User: This nanobody is designed against an ArsR family transcriptional regulator from Halobacteria.

Target: MSEETDLSTVLAVLDDEYAREILTNTSIEPMSASTLSERCDASLPTIYRRLDRLEECHLVTEETELAPDGNHFSVYSANLDRLELSLEDGSFALELTYRDEDVADKFTRLWEGMR

Starting nanobody: QVQLQESGGGLVQPGGSLRLSCAASGFDFEDYPMSWVRQAPGEGREWVSRIKMFGGKTYYADSVKGRFTIARDNVKNTLYLLMDSLKSDDTAVYYCARMNPESEAIGSYDYWGQGTQVTVSS

Computed backbone of the complex, before any changes:
Amino acid sequence: MSEETDLSTVLAVLDDEYAREILTNTSIEPMSASTLSERCDASLPTIYRRLDRLEECHLVTEETELAPDGNHFSVYSANLDRLELSLEDGSFALELTYRDEDVADKFTRLWEGMR
Amino acid sequence: QVQLQESGGGLVQPGGSLRLSCAASGFDFEDYPMSWVRQAPGEGREWVSRIKMFGGKTYYADSVKGRFTIARDNVKNTLYLLMDSLKSDDTAVYYCARMNPESEAIGSYDYWGQGTQVTVSS
């Protein structure tokens, strides 16, 4: 139940073209929502909607920056390294690898799957 | 045509609780991050809390963290602020504000409610 809910949520967000375009752009360098709006040719609310969904799945990370005018704004970076989907013994197993994992933590990984 | 209408303010004793509501209309509420901002007498406006759309990741000013809870109901198009352990410093007019869709500046709002008065007095 929870495994399929997590799987369905991740697959649904990755099926969205804007979400994928955000991930590819922010994998190259951190970007603000305004930059993504321009790059993806989408309205700022459309971009925010996908960013929220991606954040919920931990597929992007958010950092706050200070603009020269004194206002704070967010920049986003892709956090997805690898997604592995397996079908074994009658069930799907989803395993995600995140980019923000430290090299020192490479031996400590969380694997989603049949347990 | 965008309208934000706050309610739920009042007079309360220190340590008390209040629940503020903000009814939203005239826009697709679920597509906008929303904030509560307050203004004490003679003071500038102070950001209190923010909630993102959908999953509703929440953010709080240090002065209210652990005491206030922001929430949203996208079916009823209503924003909430649950205020616990109220202090005299929380006395202010509380405003519901919509994040400006044409700006990425976190403190940029394009529509405000009329405000609701919260008074915490012994």

How does it sit on the target?

Model: Its structures and all effects on binding are computed, and none is measured. Numbering runs sequentially along each chain, with no antibody scheme.

In CDR1, Asp31 forms a salt bridge with target Arg49. In CDR2, Met53 and Phe54 rest against Asp52 and Arg53 on a target helix. Binder Lys52 pairs with target Glu55 and Glu62, while Lys57 also pairs with Glu55 and Tyr59 hydrogen-bonds to Glu62. CDR3 reaches from target Pro45 and Ser34 to the strand carrying Asn71, His72 and Phe73. This design is the reference until a variant outranks it.

User: Would mutating phenylalanine 54 to aspartate hurt the binder's grip?

Model: Yes, it is predicted to weaken binding. Phe54 lies against target Arg53, and the variant has no reliable pose. Aspartate could in principle pair with arginine, but it removes a broad ring and may be repelled by the target's nearby Asp52 and Glu56.

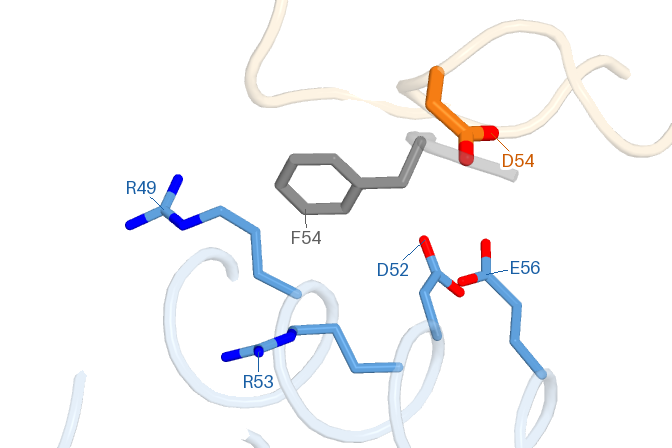
Phenylalanine 54 to aspartate, with the old side chain gray, the new one orange, and target Arg49, Asp52, Arg53 and Glu56 blue. In every panel, a dashed line is a polar contact in that particular model; the description keeps to bonds found in a majority of the models.

User: Is glutamate 104 to arginine with isoleucine 106 to proline an improvement over the reference?

Model: No, it's a predicted step backward. Glu104 hydrogen-bonds to target Ser32 and Ser34, and Ile106 pairs backbone to backbone with target His72. Proline lacks an amide hydrogen and could disrupt that pairing, but the new pose is uncertain and either mutation could be responsible.

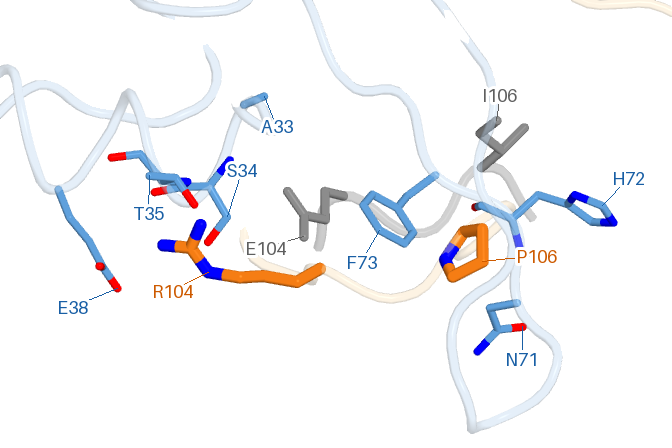
Glutamate 104 to arginine and isoleucine 106 to proline, overlaid on the reference pose near target Ser34, His72 and Phe73.

User: Is the binder improved by methionine 53 to glutamine?

Model: It appears not; predicted binding worsens. Met53 leans on target Asp52, whereas the variant cannot be placed with confidence. Glutamine is similar in length but more polar, which suggests that methionine's nonpolar surface matters.

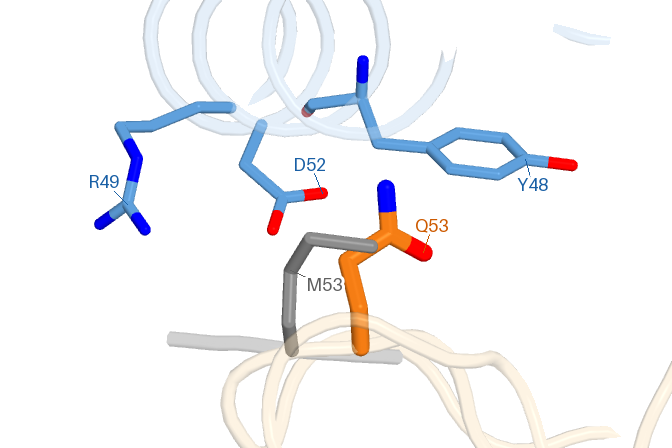
Methionine 53 to glutamine, beside target Tyr48, Arg49 and Asp52.

User: Does glycine 55 to alanine with glutamate 102 to isoleucine enhance binding?

Model: No, it reduces modelled binding. Gly55 only grazes target Glu56, as Glu102 does target Leu44. Such faint contacts don't explain the loss, and the variant offers no dependable pose to inspect.

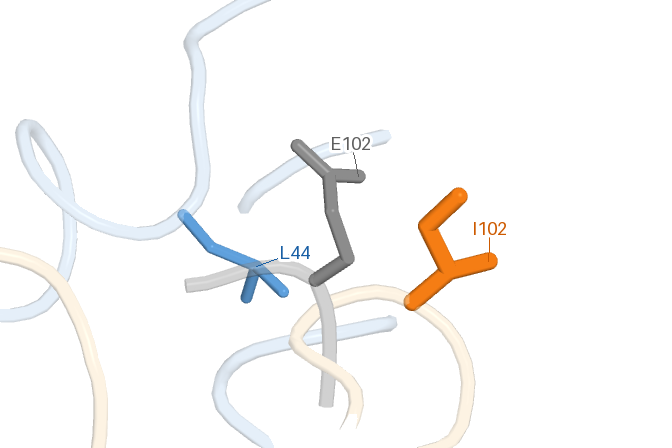
Glutamate 102 to isoleucine, beside target Leu44.

User: Would aspartate 31 to tyrosine hurt the grip?

Model: Yes, it is expected to weaken binding. Tyrosine cannot keep the salt bridge to target Arg49, and no clear pose emerges. In this reference, the ring apparently does not make up for the lost charge pair.

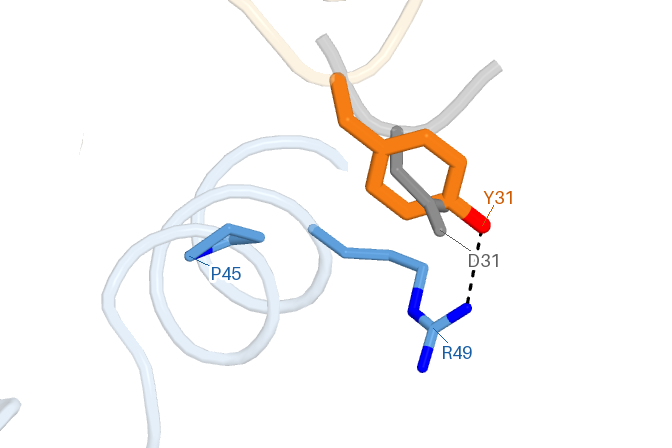
Aspartate 31 to tyrosine, near target Pro45 and Arg49.

User: Is proline 101 to tyrosine with isoleucine 106 to lysine an improvement?

Model: No, the prediction is a step backward. Pro101 touches target Pro45, and Ile106 lies against target His72 and Phe73. Added bulk at the first site or charge at the second may fit poorly, though the variant's placement is unresolved.

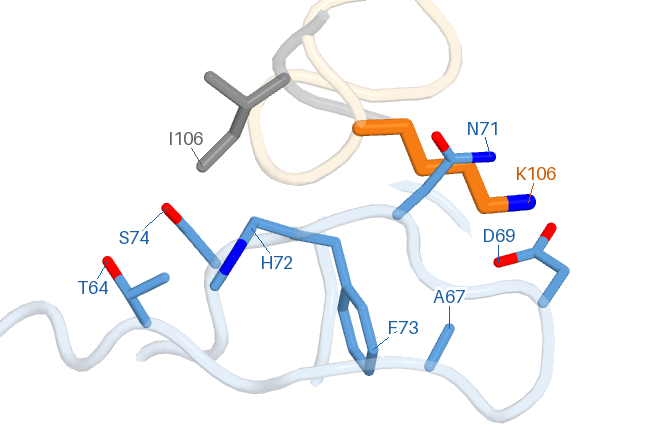
Isoleucine 106 to lysine, overlaid on the reference pose near target Asn71, His72 and Phe73.

User: Is the binder improved by methionine 53 to asparagine with isoleucine 106 to proline?

Model: It appears not; computed binding worsens. The original residues hold the target's helix at Asp52 and its strand at His72. Both holds may suffer, but without a trustworthy pose that remains an inference.

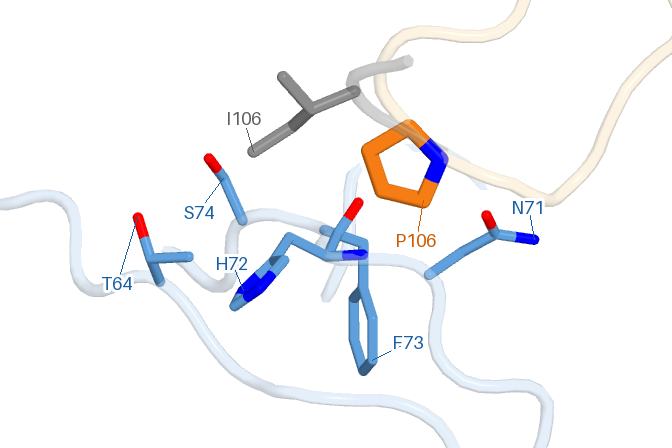
Isoleucine 106 to proline, overlaid on the reference pose by target His72 and Phe73.

User: Does methionine 53 to lysine with isoleucine 106 to tyrosine enhance binding?

Model: No, it reduces predicted binding. Lysine might seem a match for target Asp52, and tyrosine for target His72 and Phe73, yet the variant finds no convincing pose. The fit of the original nonpolar side chains may count for more than such pairings.

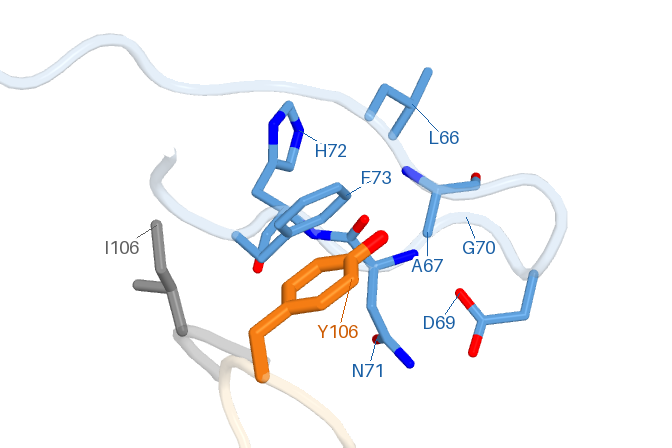
Isoleucine 106 to tyrosine, overlaid on the reference pose near target Asn71, His72 and Phe73.

User: Would methionine 53 to asparagine alone hurt the grip?

Model: Yes, modelled binding weakens even with Ile106 intact. The pose is again uncertain. Asparagine is shorter and more polar than methionine, so it probably cannot reproduce the packing against target Asp52.

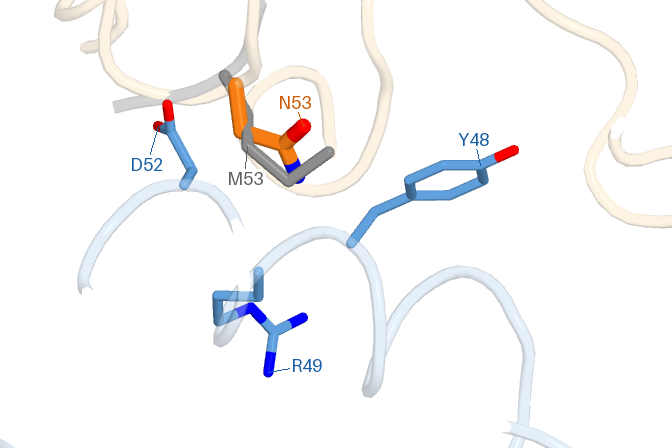
Methionine 53 to asparagine, beside target Tyr48, Arg49 and Asp52.

User: Is methionine 53 to arginine with alanine 105 to aspartate an improvement?

Model: No, it's a computed step backward. Met53 touches target Asp52 and Ala105 touches target Asn71, while their replacements cannot be reliably placed. Either could be at fault, although every replacement of Met53 so far accompanies a loss.

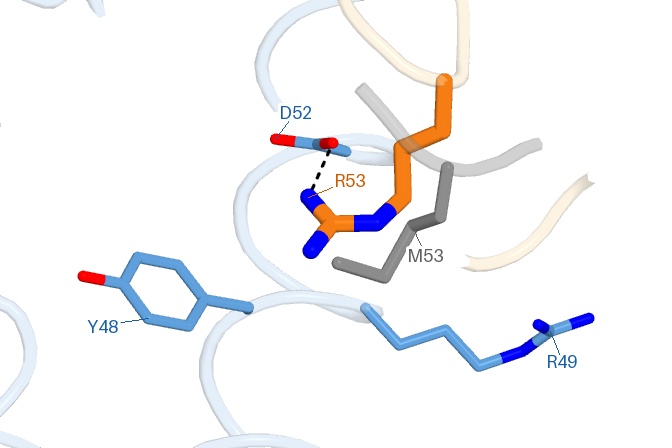
Methionine 53 to arginine, beside target Tyr48, Arg49 and Asp52.

User: Is the binder improved by proline 101 to leucine with alanine 105 to tyrosine?

Model: It appears so; predicted binding improves, and this becomes the reference. Leu101 keeps the contact with target Pro45 and adds Tyr48, while Tyr105 keeps target Asn71 and adds Phe73. Binder Met99 also settles against Tyr48, though Glu104 loses its hydrogen bond to the target's Ser34 backbone. Fuller coverage of the two aromatic rings plausibly helps, but neither mutation can be credited alone.

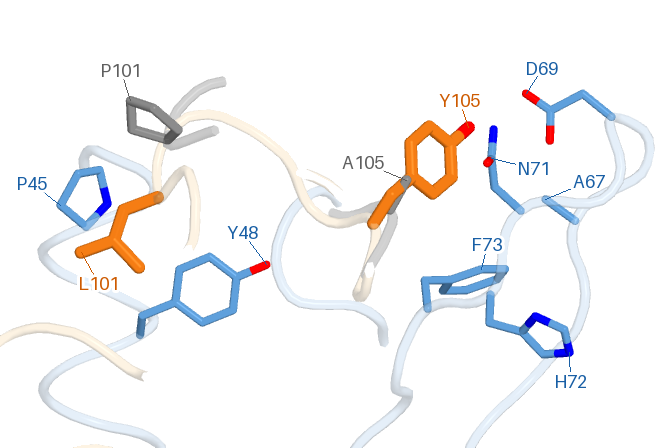
Proline 101 to leucine and alanine 105 to tyrosine, with target Pro45, Tyr48, Asn71 and Phe73.

User: Does leucine 101 to tyrosine enhance binding?

Model: No, it sharply reduces predicted binding. Tyr101 still touches target Pro45 and Tyr48, but binder Met53 and Met99 both lose contact with Tyr48. The larger ring may crowd them out, and hydrogen bonds gained to target Asp52 and Ser34 evidently don't compensate.

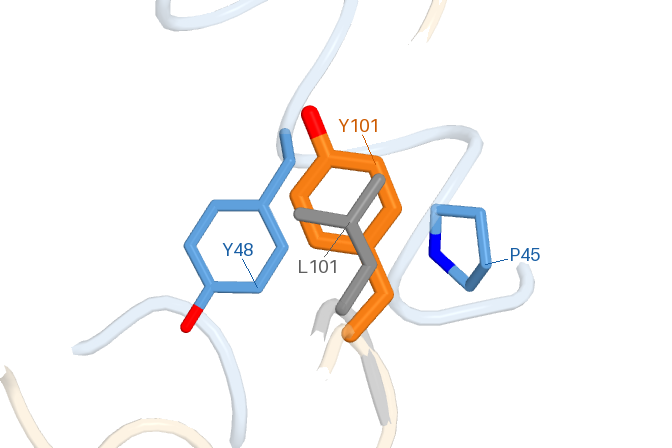
Leucine 101 to tyrosine, against target Pro45 and Tyr48.

User: Would methionine 99 to glycine with glutamate 104 to arginine hurt the grip?

Model: No, binding is expected to hold steady. Gly99 gives up the packing against target Tyr48, while Arg104 trades contacts with target Ser32, Ser34 and Phe73 for a backbone hydrogen bond to Tyr48. Binder Asp31 also loses its salt bridge, and Tyr105 leaves Phe73. The contacts don't explain why so many losses cost so little. Neither mutation is carried forward.

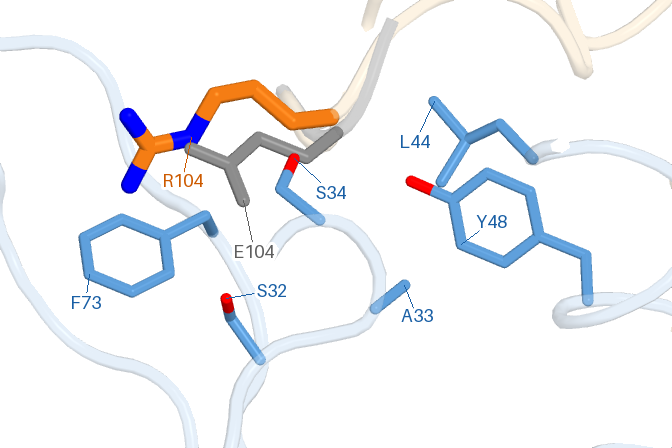
Glutamate 104 to arginine, among target Ser32, Ser34, Tyr48 and Phe73.

User: Is glycine 55 to serine an improvement over the reference?

Model: Yes, a large predicted improvement, making it the new reference. Gly55 has no stable contact, whereas Ser55 hydrogen-bonds to target Asp52 through both backbone and side chain, and rests against target Glu55 and Glu56. The backbone of binder Phe54 bonds to Asp52 too. A small hydroxyl side chain seems to complete a cradle of donors around that carboxylate, which alanine could not do.

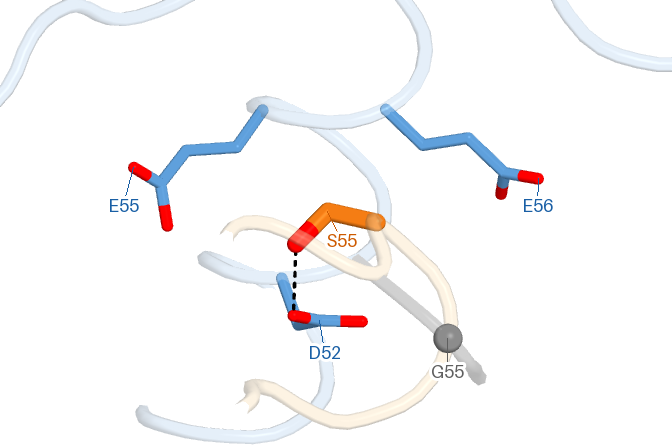
Glycine 55 to serine, with the old binder overlaid on the new pose beside target Asp52, Glu55 and Glu56.

User: Is the binder improved by aspartate 31 to tyrosine with glutamate 104 to proline?

Model: It appears so; modelled binding improves, and both mutations join the reference. Here Asp31 merely touches target Arg49, and Tyr31 keeps that contact while adding a backbone hydrogen bond. Pro104 exchanges target Ser32 and Ser34 for a backbone bond to Tyr48. In CDR2, Lys52 and Met53 gain contacts with target Asp52, and Phe54 with Arg49, although binder Tyr105 leaves target Phe73.

Tyr31 alone does worse in the starting design. It may be tolerated now because there is no salt bridge to lose, or Pro104 may supply the gain.

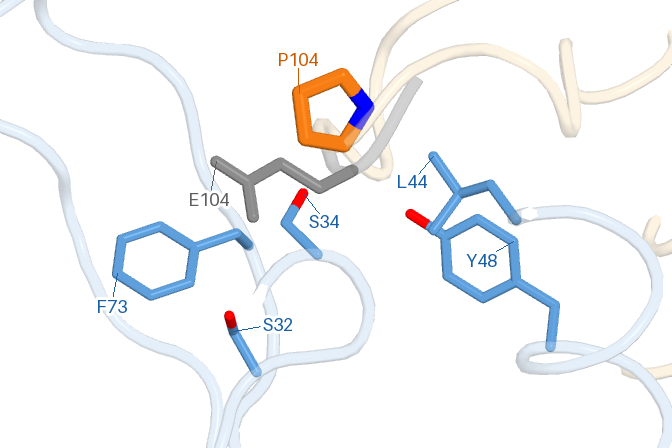
Glutamate 104 to proline, among target Ser32, Ser34, Tyr48 and Phe73.

User: Does phenylalanine 54 to tyrosine with serine 103 to asparagine enhance binding?

Model: No, it greatly reduces computed binding. Both positions keep their contacts, Tyr54 with target Arg49, Asp52 and Arg53, and Asn103 with target Tyr48. However, binder Met53 loses its backbone bond to Asp52 and Met99 leaves Tyr48, while Tyr105 regains target Phe73. The harm may be indirect and cannot be assigned to one mutation.

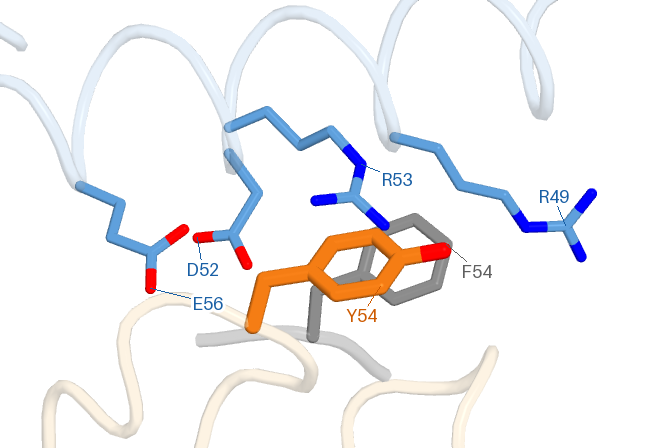
Phenylalanine 54 to tyrosine, beside target Arg49, Asp52, Arg53 and Glu56.

User: Would leucine 101 to tyrosine with proline 104 to asparagine hurt the grip?

Model: Yes, it is predicted to weaken binding severely. Tyr101 retains target Pro45 and Tyr48, while Asn104 swaps the Tyr48 bond for bonds to the target backbone at Ala33 and Ser34. Binder Tyr31 and Met53 each lose a contact with target Arg49, and Lys52 with target Asp52. Tyr101 is a likely contributor, given its earlier result alone.

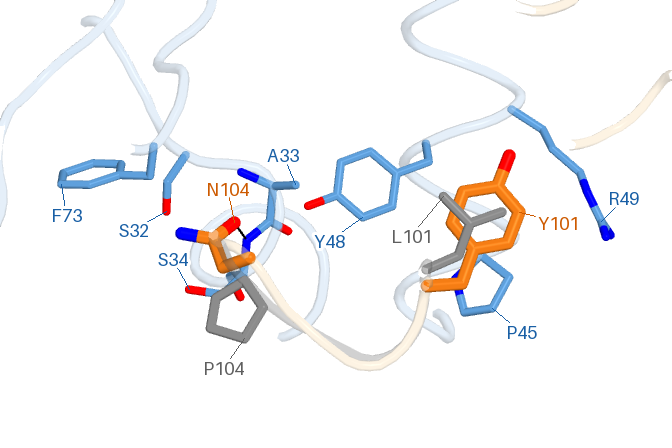
Leucine 101 to tyrosine and proline 104 to asparagine, with target Ala33, Ser34, Pro45 and Tyr48.

User: Is phenylalanine 54 to histidine an improvement?

Model: No, it's a large predicted step backward. Phe54 covers target Arg49, Asp52 and Arg53, whereas His54 only brushes Asp52 and Glu56. The backbone bonds from binder positions 31, 53 and 54 disappear, as does Lys52's contact with Asp52. The smaller, more polar ring probably fails to seat CDR2 on the helix.

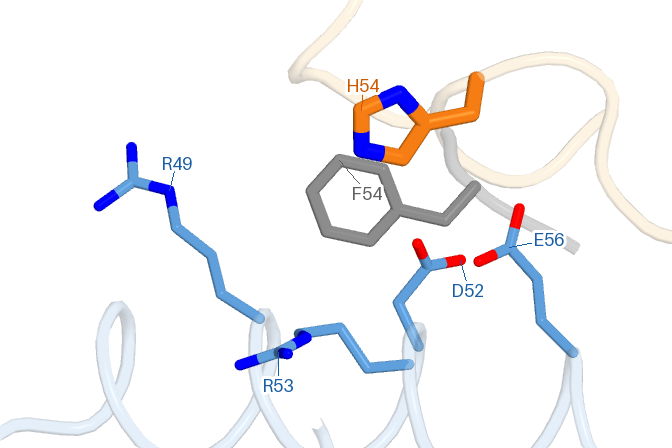
Phenylalanine 54 to histidine, beside target Arg49, Asp52, Arg53 and Glu56.

User: Which design ranks highest overall?

Model: It is the reference as it now stands: QVQLQESGGGLVQPGGSLRLSCAASGFDFEYYPMSWVRQAPGEGREWVSRIKMFSGKTYYADSVKGRFTIARDNVKNTLYLLMDSLKSDDTAVYYCARMNLESPYIGSYDYWGQGTQVTVSS

It differs from the start at Tyr31, Ser55, Leu101, Pro104 and Tyr105. Its predicted binding is far better, and its interface is modelled with confidence.

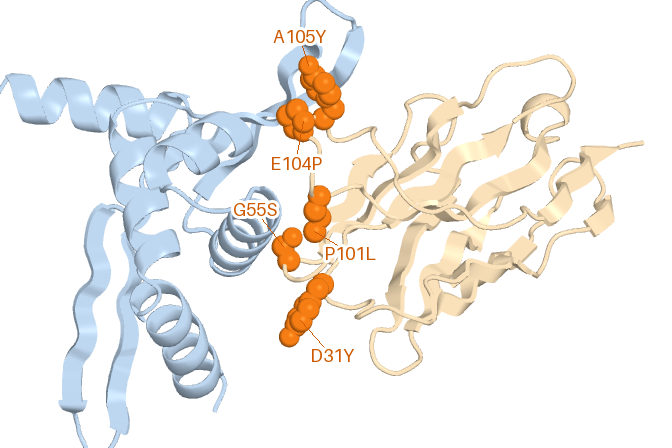
The whole final complex, with the target pale blue, the binder pale orange and the side chains that differ from the start as orange spheres.

User: What does this target want from a binder?

Model: The predictions favor a CDR2 that surrounds target Asp52 with hydrogen bonds, using the backbone of positions 53 to 55 and a small hydroxyl side chain at 55, the clearest single gain. Beside it, they favor flexible, nonpolar Met53 and the plain aromatic ring of Phe54. Binder Lys52, Lys57 and Tyr59 complement the target's acidic Glu55 and Glu62, though no variant tests them.

In CDR3, the favored design covers target Pro45 and Tyr48 with medium-sized, nonpolar Leu101, and bonds to Tyr48 through the backbone of Ser103 and Pro104. Tyr105 reaches target Asp69 and Asn71, and Ile106 pairs with the target strand at His72. In CDR1, Tyr31 is favored only in the later setting, alongside Pro104.

The predictions argue against polar replacements at 53, aspartate or histidine at 54, and tyrosine at 101. Replacing Ile106 or putting tyrosine at 54 also looks risky, though that evidence comes only from paired mutations.